The target was a DUF309 domain-containing protein from Heyndrickxia.

Target sequence: MVTKAFIQYLVHFHGDRDYFECHEILEDHWKQQDARNRDSIWIAFIQLAVSLYHYRRKNLIGGIRMMEKALQRFIHKKDQLLLLKIDVDDLISKINIVLDKMKTNQDYEPIQIKIDDQQLLDICKEECKKLGVTWGGKEDLSNDPIIHRHILRDRSTVENERFLSSVIKKMERDEGKFINN

Starting minibinder sequence: QPEEVEQMMQYIADMVLMGQIDEEELDELMEELEEMVGGDPEKYRESLAELRARIRAYRERRRRRQ

Here is the predicted structure of the unmutated complex.
């Protein structure tokens, strides 16, 4: 079943290419719906977005590892993809192409998840208009806040960063305690 | 394999920062990283120390949320 969370995922995936936001949206949805289901289709869409996030940042190992996980899950969940109005064969074909590009060290290019339902596509395009972005538009690789979003999070991460800094200083004094962590 | 070691370290660090890794997967990736580093830990000493510090901070954040 197509939900508001999945629509927002598709909008960010194709509009502003905010793959970090894609992962946040579906992670929250997955945890609300079935937090213990490690076999969820939402995990595959999260892995797809996270893979492209790594690829765009030139981490080919991370890109490949996450995309291989997404591919295996999508293959096992073709019926659920059909219920989500996704062209399954097109998606799998594009994933294999992206994997080949990463394994041959080609530059990142965005992909489009082909939607097999005109009503859903129209909804997604209207949501892109509300967000001020173009569905399937050119990606801006100079947009550091989106490309490095995991580093540039909101105010709540400032407290964690201060704690991390103090932990690092403490561990540098306690040399040898670092063996198993 | 130095480029691969650096990419694996960056992948682990990013997944930790994003909160997209559980303890079991983290342990497995760290074991794989240690094998990739092999017998040349001096070459990666600073990067490994930084990565271990990020992992500790991640574990601290998870305990505080519970």
């Amino acid at each position: 079943m197509v939900t508001k969370a999945f629509i927002q995922y598709l909008v960010h995936f194709h509009g502003d290419r905010d793959y970090f936001e894609c992962h946040e949206i579906l992670e929250d949805h997955w945890k609300q719906q079935d937090a213990r289901n490690r076999d969820s289709i939402w995990i595959a869409f999260i892995q797809l977005a996270v893979s492209l996030y790594h690829y765009r940042r030139k981490n080919l190992i991370g890109g490949i590892r996450m995309m291989e996980k997404a591919l295996q899950r999508f293959i096992h969940k073709k019926d659920q993809l059909l219920l989500l109005k996704i062209d399954v064969d097109d998606l799998i074909s594009k994933i294999n192409i992206v994997l080949d590009k990463m394994k041959t060290n080609q530059d990142y290019e965005p992909i489009q998840i082909k939607i097999d339902d005109q009503q859903l596509l129209d909804i997604c395009k209207e949501e892109c208009k509300k967000l001020g972005v173009t569905w399937g538009g050119k990606e801006d690789l100079s947009n550091d806040p989106i490309i490095h979003r995991h580093i540039l999070r909101d105010r709540s991460t400032v407290e964690n960063e201060r704690f991390l800094s103090s932990v690092i200083k403490k561990m540098e004094r306690d040399e040898g305690k670092f063996i198993n962590n | 394999q130095p480029e691969e070691v650096e990419q694996m370290m960056q992948y682990i660090a990013d997944m930790v920062l994003m909160g997209q890794i559980d303890e079991e997967e983290l342990d497995e990736l760290m074991e794989e990283l240690e094998e990739m580093v092999g017998g040349d830990p001096e070459k990666y000493r600073e990067s490994l120390a930084e990565l271990r510090a990020r992992i500790r901070a991640y574990r601290e954040r998870r305990r505080r949320r519970q």

All structures and binding outcomes described here were predicted by computation, and none was measured.

The first variant changed binder tyrosine 11 to methionine, and predicted binding was reduced. In the first helix, the tyrosine had rested against target His54, Gly62, Arg65 and Met66, whereas the variant could not be docked with confidence. A broad, rigid ring probably filled this surface better than a narrow, flexible chain. The starting design remained the current lead.

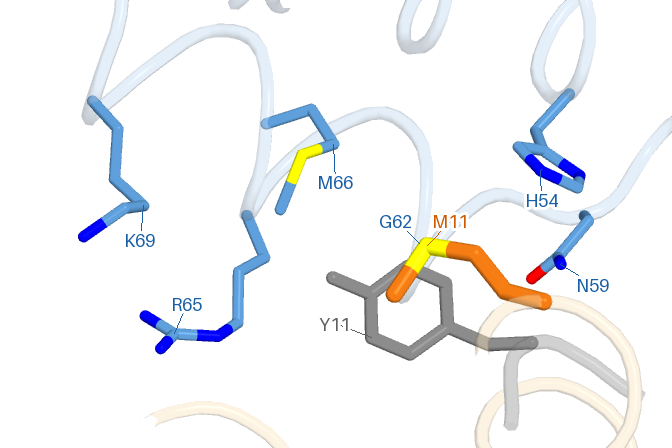
Tyrosine 11 to methionine near target His54, Gly62, Arg65 and Met66, with the old side chain in gray, the new in orange and target residues in blue. Each close-up shows one of several predicted models, with close polar atoms joined by dashes; the description keeps to bonds found in a majority of the models.

Changing arginine 56 to alanine in the binder's third helix left predicted binding essentially unchanged. Neither residue made a lasting contact with the target. The pose shifted and binder Gln7 gained a hydrogen bond to the backbone of target Leu60, but the substitution was not retained.

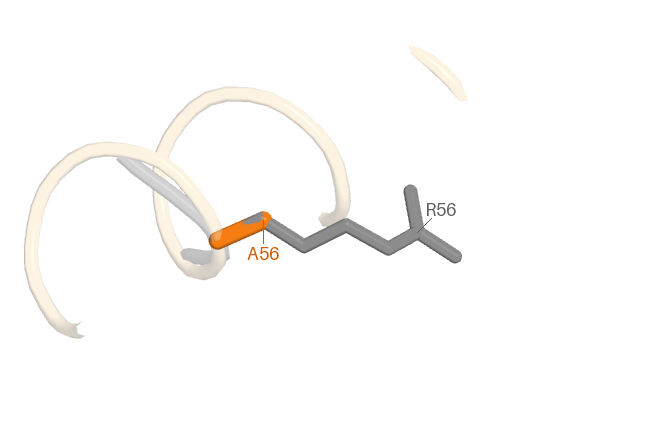
Arginine 56 to alanine, with the old binder laid onto the new pose and no target residue close enough to draw.

A variant combining methionine 18 to leucine, glutamate 32 to alanine, alanine 53 to asparagine and arginine 56 to glutamate was predicted to weaken binding and was discarded. No reliable arrangement of the complex emerged. Binder Met18 had lain against target Phe20, His23, Val50, Tyr53 and His150, and Glu32 had formed a salt bridge with target Arg65; positions 53 and 56 had no persistent partners. A poorer fit of branched leucine or removal of the charge pair could have been responsible, but the effects could not be separated.

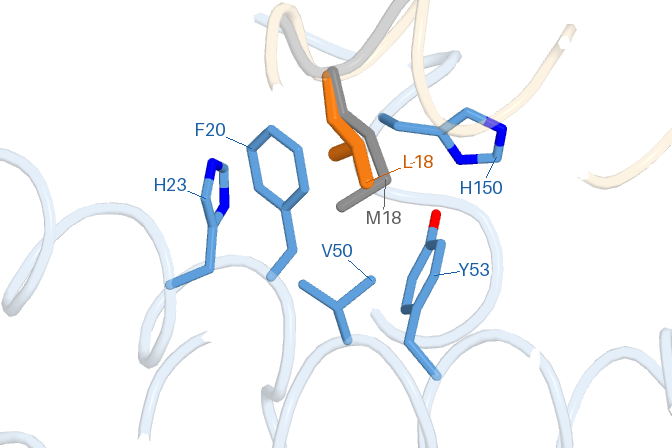
Methionine 18 to leucine, laid onto the earlier pose beside target Phe20, His23, Val50, Tyr53 and His150.

With binder alanine 53 changed to arginine, predicted binding stayed about the same. Although the pose moved, the long, charged side chain found no regular partner on the target, just as alanine had found none. The current lead was kept.

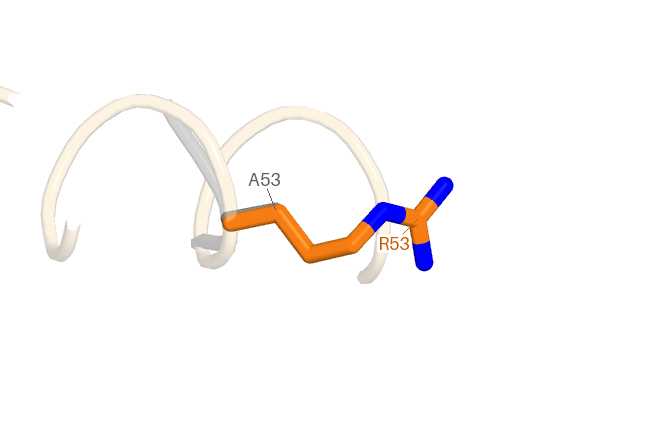
Alanine 53 to arginine, with the old binder laid onto the new pose and no target residue within drawing range.

Together, methionine 8 to glutamate, methionine 15 to isoleucine, glutamate 25 to methionine and arginine 64 to methionine were predicted to destabilize the complex. Binder Met8 had grazed target Ile61 and Arg65, Met15 had leaned on Met66, and Glu25 had paired with Lys69, while Arg64 had no consistent contact. The variant's placement was uncertain. Losing the salt bridge or bringing a charge near nonpolar Ile61 may have contributed, though neither was tested alone. None of these substitutions was carried forward.

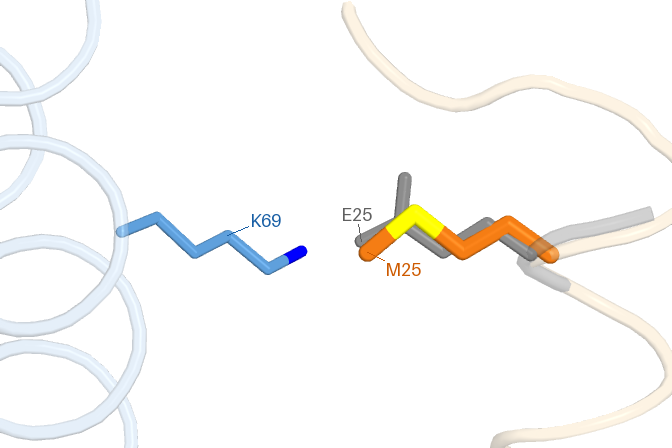
Glutamate 25 to methionine, laid onto the earlier pose beside target Lys69.

The next variant carried methionine 15 to serine, leucine 17 to arginine, methionine 18 to phenylalanine and arginine 56 to glutamate, and predicted binding was improved. Binder Phe18 kept methionine's contacts with target Phe20, His23, Val50 and Tyr53 and added a backbone hydrogen bond to His23. Ser15 only brushed target Met66, and neither Arg17 nor Glu56 engaged the target steadily. As the pose shifted, binder positions 17 and 18 left target His150, Asp14 lost its hydrogen bond to that residue, and Gln7 gained one to the backbone of target Leu60.

An aromatic ring plausibly suited the largely aromatic site around position 18, but no substitution could be credited individually. The whole set entered the current lead.

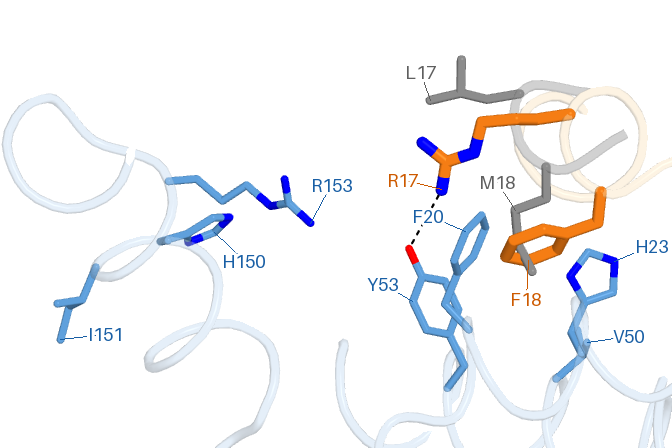
Methionine 18 to phenylalanine and leucine 17 to arginine, with target Phe20, His23, Val50, Tyr53 and His150.

Substitution of binder glutamate 6 to phenylalanine was predicted to strengthen binding greatly. The glutamate had made no sustained contact, whereas the ring settled against target Leu164, Val167, Ile168 and Met171. Covering this hydrophobic helical face, which offered little to a carboxylate, was the likely source of the gain. Binder Gln10 also acquired a hydrogen bond to target Asn59, and Arg17 reached target Phe20 and Thr157, while Glu4 left target Ile61. This variant became the current lead.

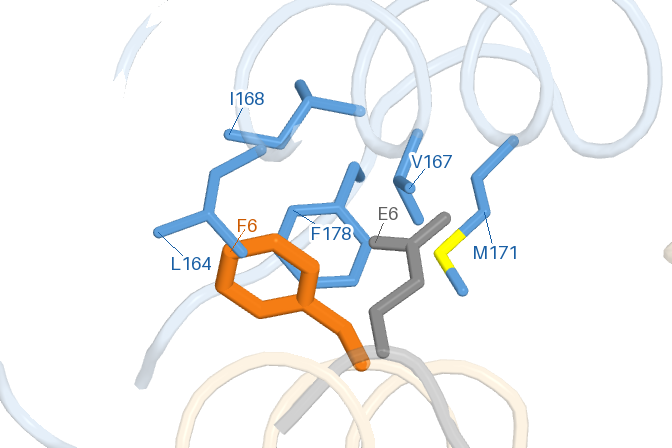
Glutamate 6 to phenylalanine beside target Leu164, Val167, Ile168 and Met171, with the old binder laid onto the new pose.

Predicted binding was improved when binder valine 16 was changed to isoleucine. Neither side chain held a contact with the target, and the only addition was a distant one, between binder Glu46 and target Lys170. The extra carbon might have adjusted packing within the binder, but the contacts did not explain the result. Ile16 was retained in the current lead.

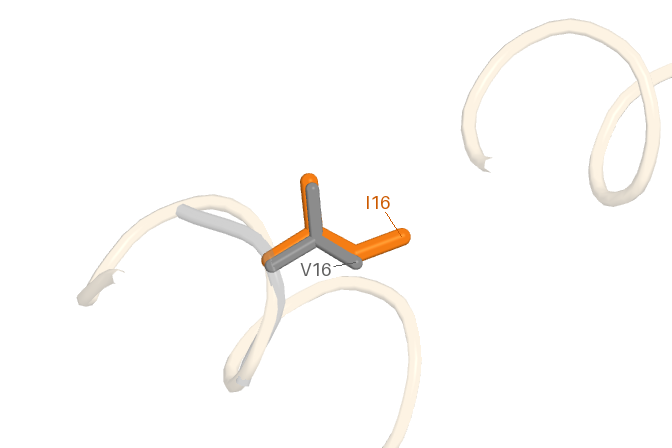
Valine 16 to isoleucine, with no target residue near enough to appear.

Changing binder glutamine 10 to glutamate sharply reduced predicted binding. Glutamine had lain against target Arg57, Asn59 and Leu164 and hydrogen bonded to Asn59. Glutamate kept that bond and formed a salt bridge with Arg57, but binder Asp14 lost its own bridge to the same arginine. Binder Arg17 also parted from target Asn160, and Lys43 lost its bridge to target Glu175, although Glu4 regained target Ile61. The new carboxylate seemed to compete with Asp14 while placing a charge beside a leucine. Gln10 was kept.

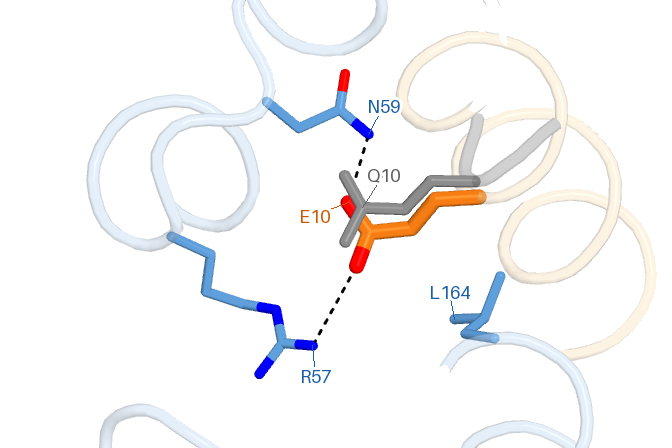
Glutamine 10 to glutamate among target Arg57, Asn59 and Leu164.

Serine 47 to glutamate, in the binder's third helix, was predicted to destabilize the complex. Serine had only skimmed target Phe163, Val167 and Lys170; glutamate pressed against them, hydrogen bonded to Ser166 and formed a salt bridge with Lys170. Other contacts rearranged, with binder Pro2 replacing Val5 against target Met171 and Gln10 leaving target Arg57. The cost of partly burying a charge beside nonpolar residues may have outweighed the added bonds, and the current lead kept its serine.

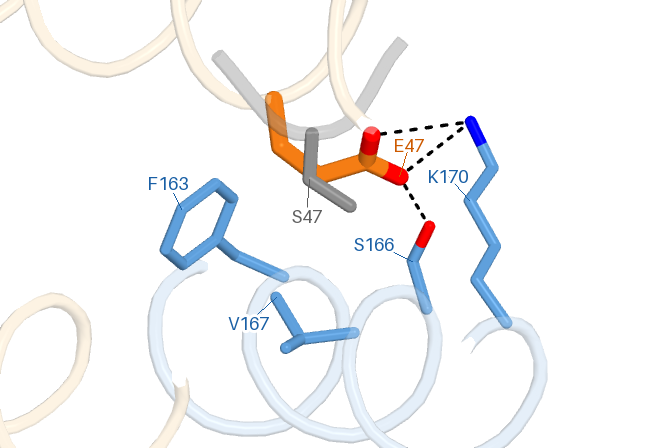
Serine 47 to glutamate beside target Phe163, Ser166, Val167 and Lys170.

For the combination of phenylalanine 6 to leucine, glutamine 10 to glutamate, glutamine 20 to leucine and lysine 43 to arginine, predicted binding was greatly reduced. Binder Leu6 still met target Val167, Ile168 and Met171, but lacked the ring's reach to Leu164 and Ile179. Glu10 again paired with target Arg57 as binder Asp14 lost that bridge. Leu20, in a loop, kept glutamine's contact with target Ile46, and Arg43 preserved the bridge to target Glu175 while adding a bond to the backbone of Met171. Glu10 had caused a large predicted loss by itself and might have sufficed here, leaving the cost of Leu6 uncertain. The variant was set aside.

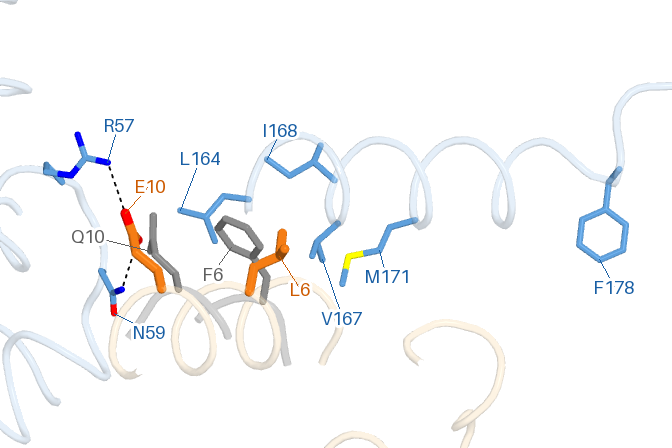
Phenylalanine 6 to leucine and glutamine 10 to glutamate, with target Arg57, Asn59, Leu164, Val167, Ile168 and Met171.

Changing aspartate 22 to glutamate in a binder loop made little difference to predicted binding. Asp22 had paired with target Arg38 in the starting design but had no steady partner in the current lead, and the longer acid found none either. It was not adopted.

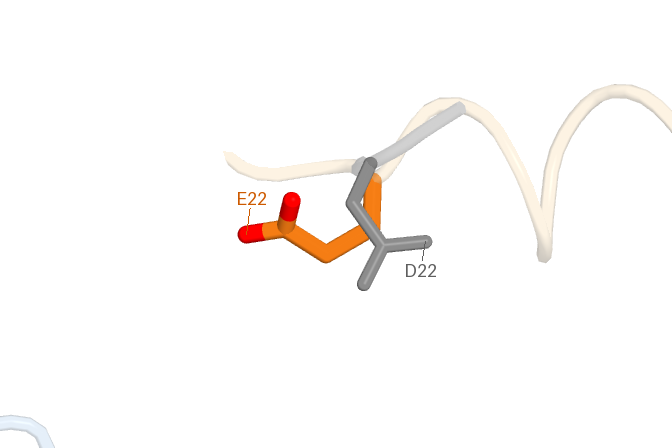
Aspartate 22 to glutamate, with no target residue close enough to show.

Predicted binding was about level after binder alanine 49 was changed to glutamate. This third-helix position stayed clear of the target with either residue. Binder Phe6 gained contact with target Phe178 and Gln20 hydrogen bonded to target Glu27, but without evident benefit, so Ala49 remained.

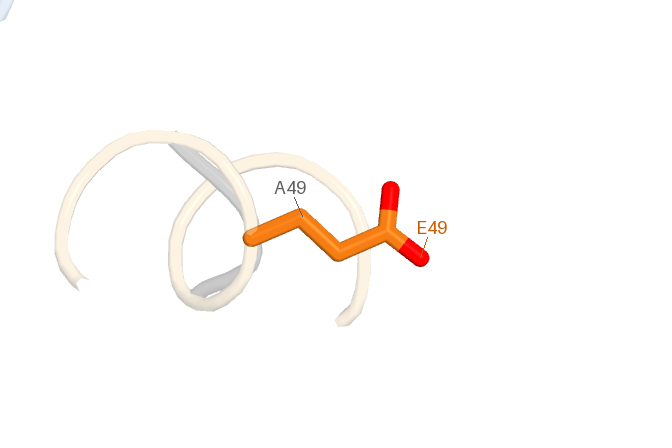
Alanine 49 to glutamate, with no target residue in range of the close-up.

Binder lysine 43 to arginine, tested alone, left the predicted stability of the complex much as it was. Both residues lay against target Asp174 and Glu175 and formed a salt bridge with the latter, suggesting that either long, positive side chain suited this acidic patch. The current lead kept lysine.

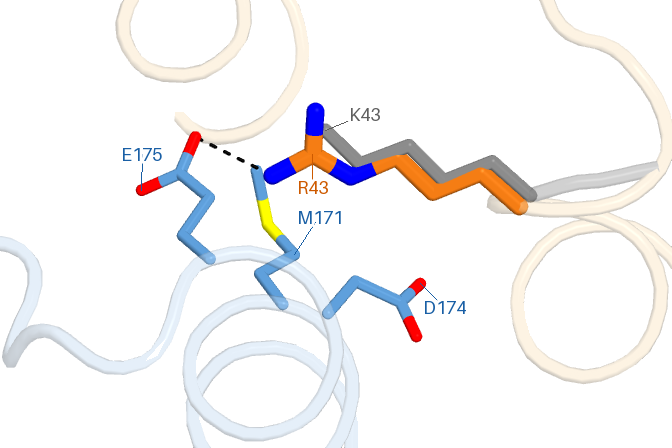
Lysine 43 to arginine near target Met171, Asp174 and Glu175.

A variant with glutamine 10 to glutamate, arginine 17 to asparagine, phenylalanine 18 to glutamine and glutamate 25 to glutamine was predicted to weaken binding severely. It yielded no dependable model of the complex. Besides reintroducing Glu10, it shortened binder residue 17, which had reached target Phe20, Thr157 and Asn160 and hydrogen bonded to Thr157. It also put a polar amide in place of the ring at position 18 and neutralized the partner of target Lys69. Each was a plausible liability, but their shares were unresolved, and all were dropped.

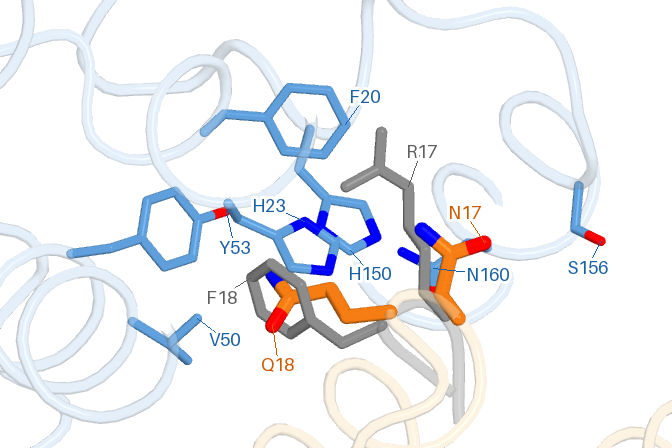
Phenylalanine 18 to glutamine and arginine 17 to asparagine, with target Phe20, His23, Val50, Tyr53 and Asn160.

The best design overall carried Phe6, Ser15, Ile16, Arg17, Phe18 and Glu56. Its interface was modelled with confidence, and its predicted binding was far stronger than that of the starting design.

Final minibinder sequence: QPEEVFQMMQYIADSIRFGQIDEEELDELMEELEEMVGGDPEKYRESLAELRARIEAYRERRRRRQ

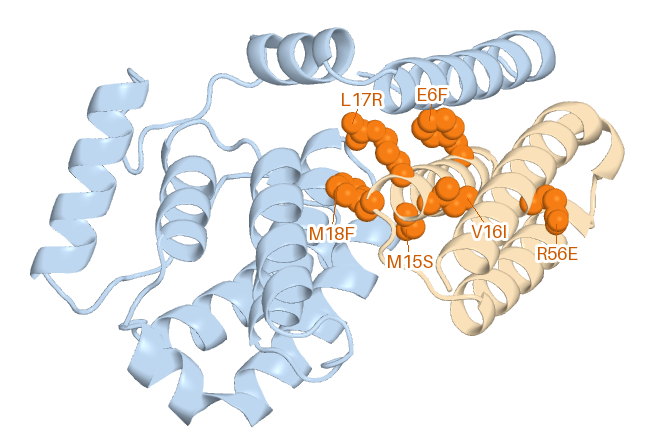
The whole final complex, with the target in pale blue, the binder in pale orange and side chains differing from the start as orange spheres.

Against this target, the predictions favored aromatic side chains along the binder's first helix: Phe6 on the hydrophobic face around target Leu164, Val167, Ile168 and Met171, Tyr11 against target His54, Gly62, Arg65 and Met66, and Phe18 beside target Phe20, His23, Val50 and Tyr53. Single substitutions supported the first two, whereas Phe18 was only examined alongside other changes. Between these rings, the models preferred neutral Gln10, bonded to target Asn59, which left Arg57 to binder Asp14. Isoleucine was favored over valine at position 16, for unclear reasons.

The favored design also kept binder Gln7 bonded to the target backbone at Leu60 and Ile61, a long Arg17 reaching target Thr157, and Glu25, Glu32 and Glu46 opposite target Lys69, Arg65 and Lys170, though none was tested alone. Either lysine or arginine served at position 43, opposite target Glu175. Single substitutions at binder positions 22, 49, 53 and 56 offered little. The predictions argued against replacing the ring at position 11 with methionine, and against glutamate at positions 10 and 47, where even a new salt bridge came with weaker modelled binding.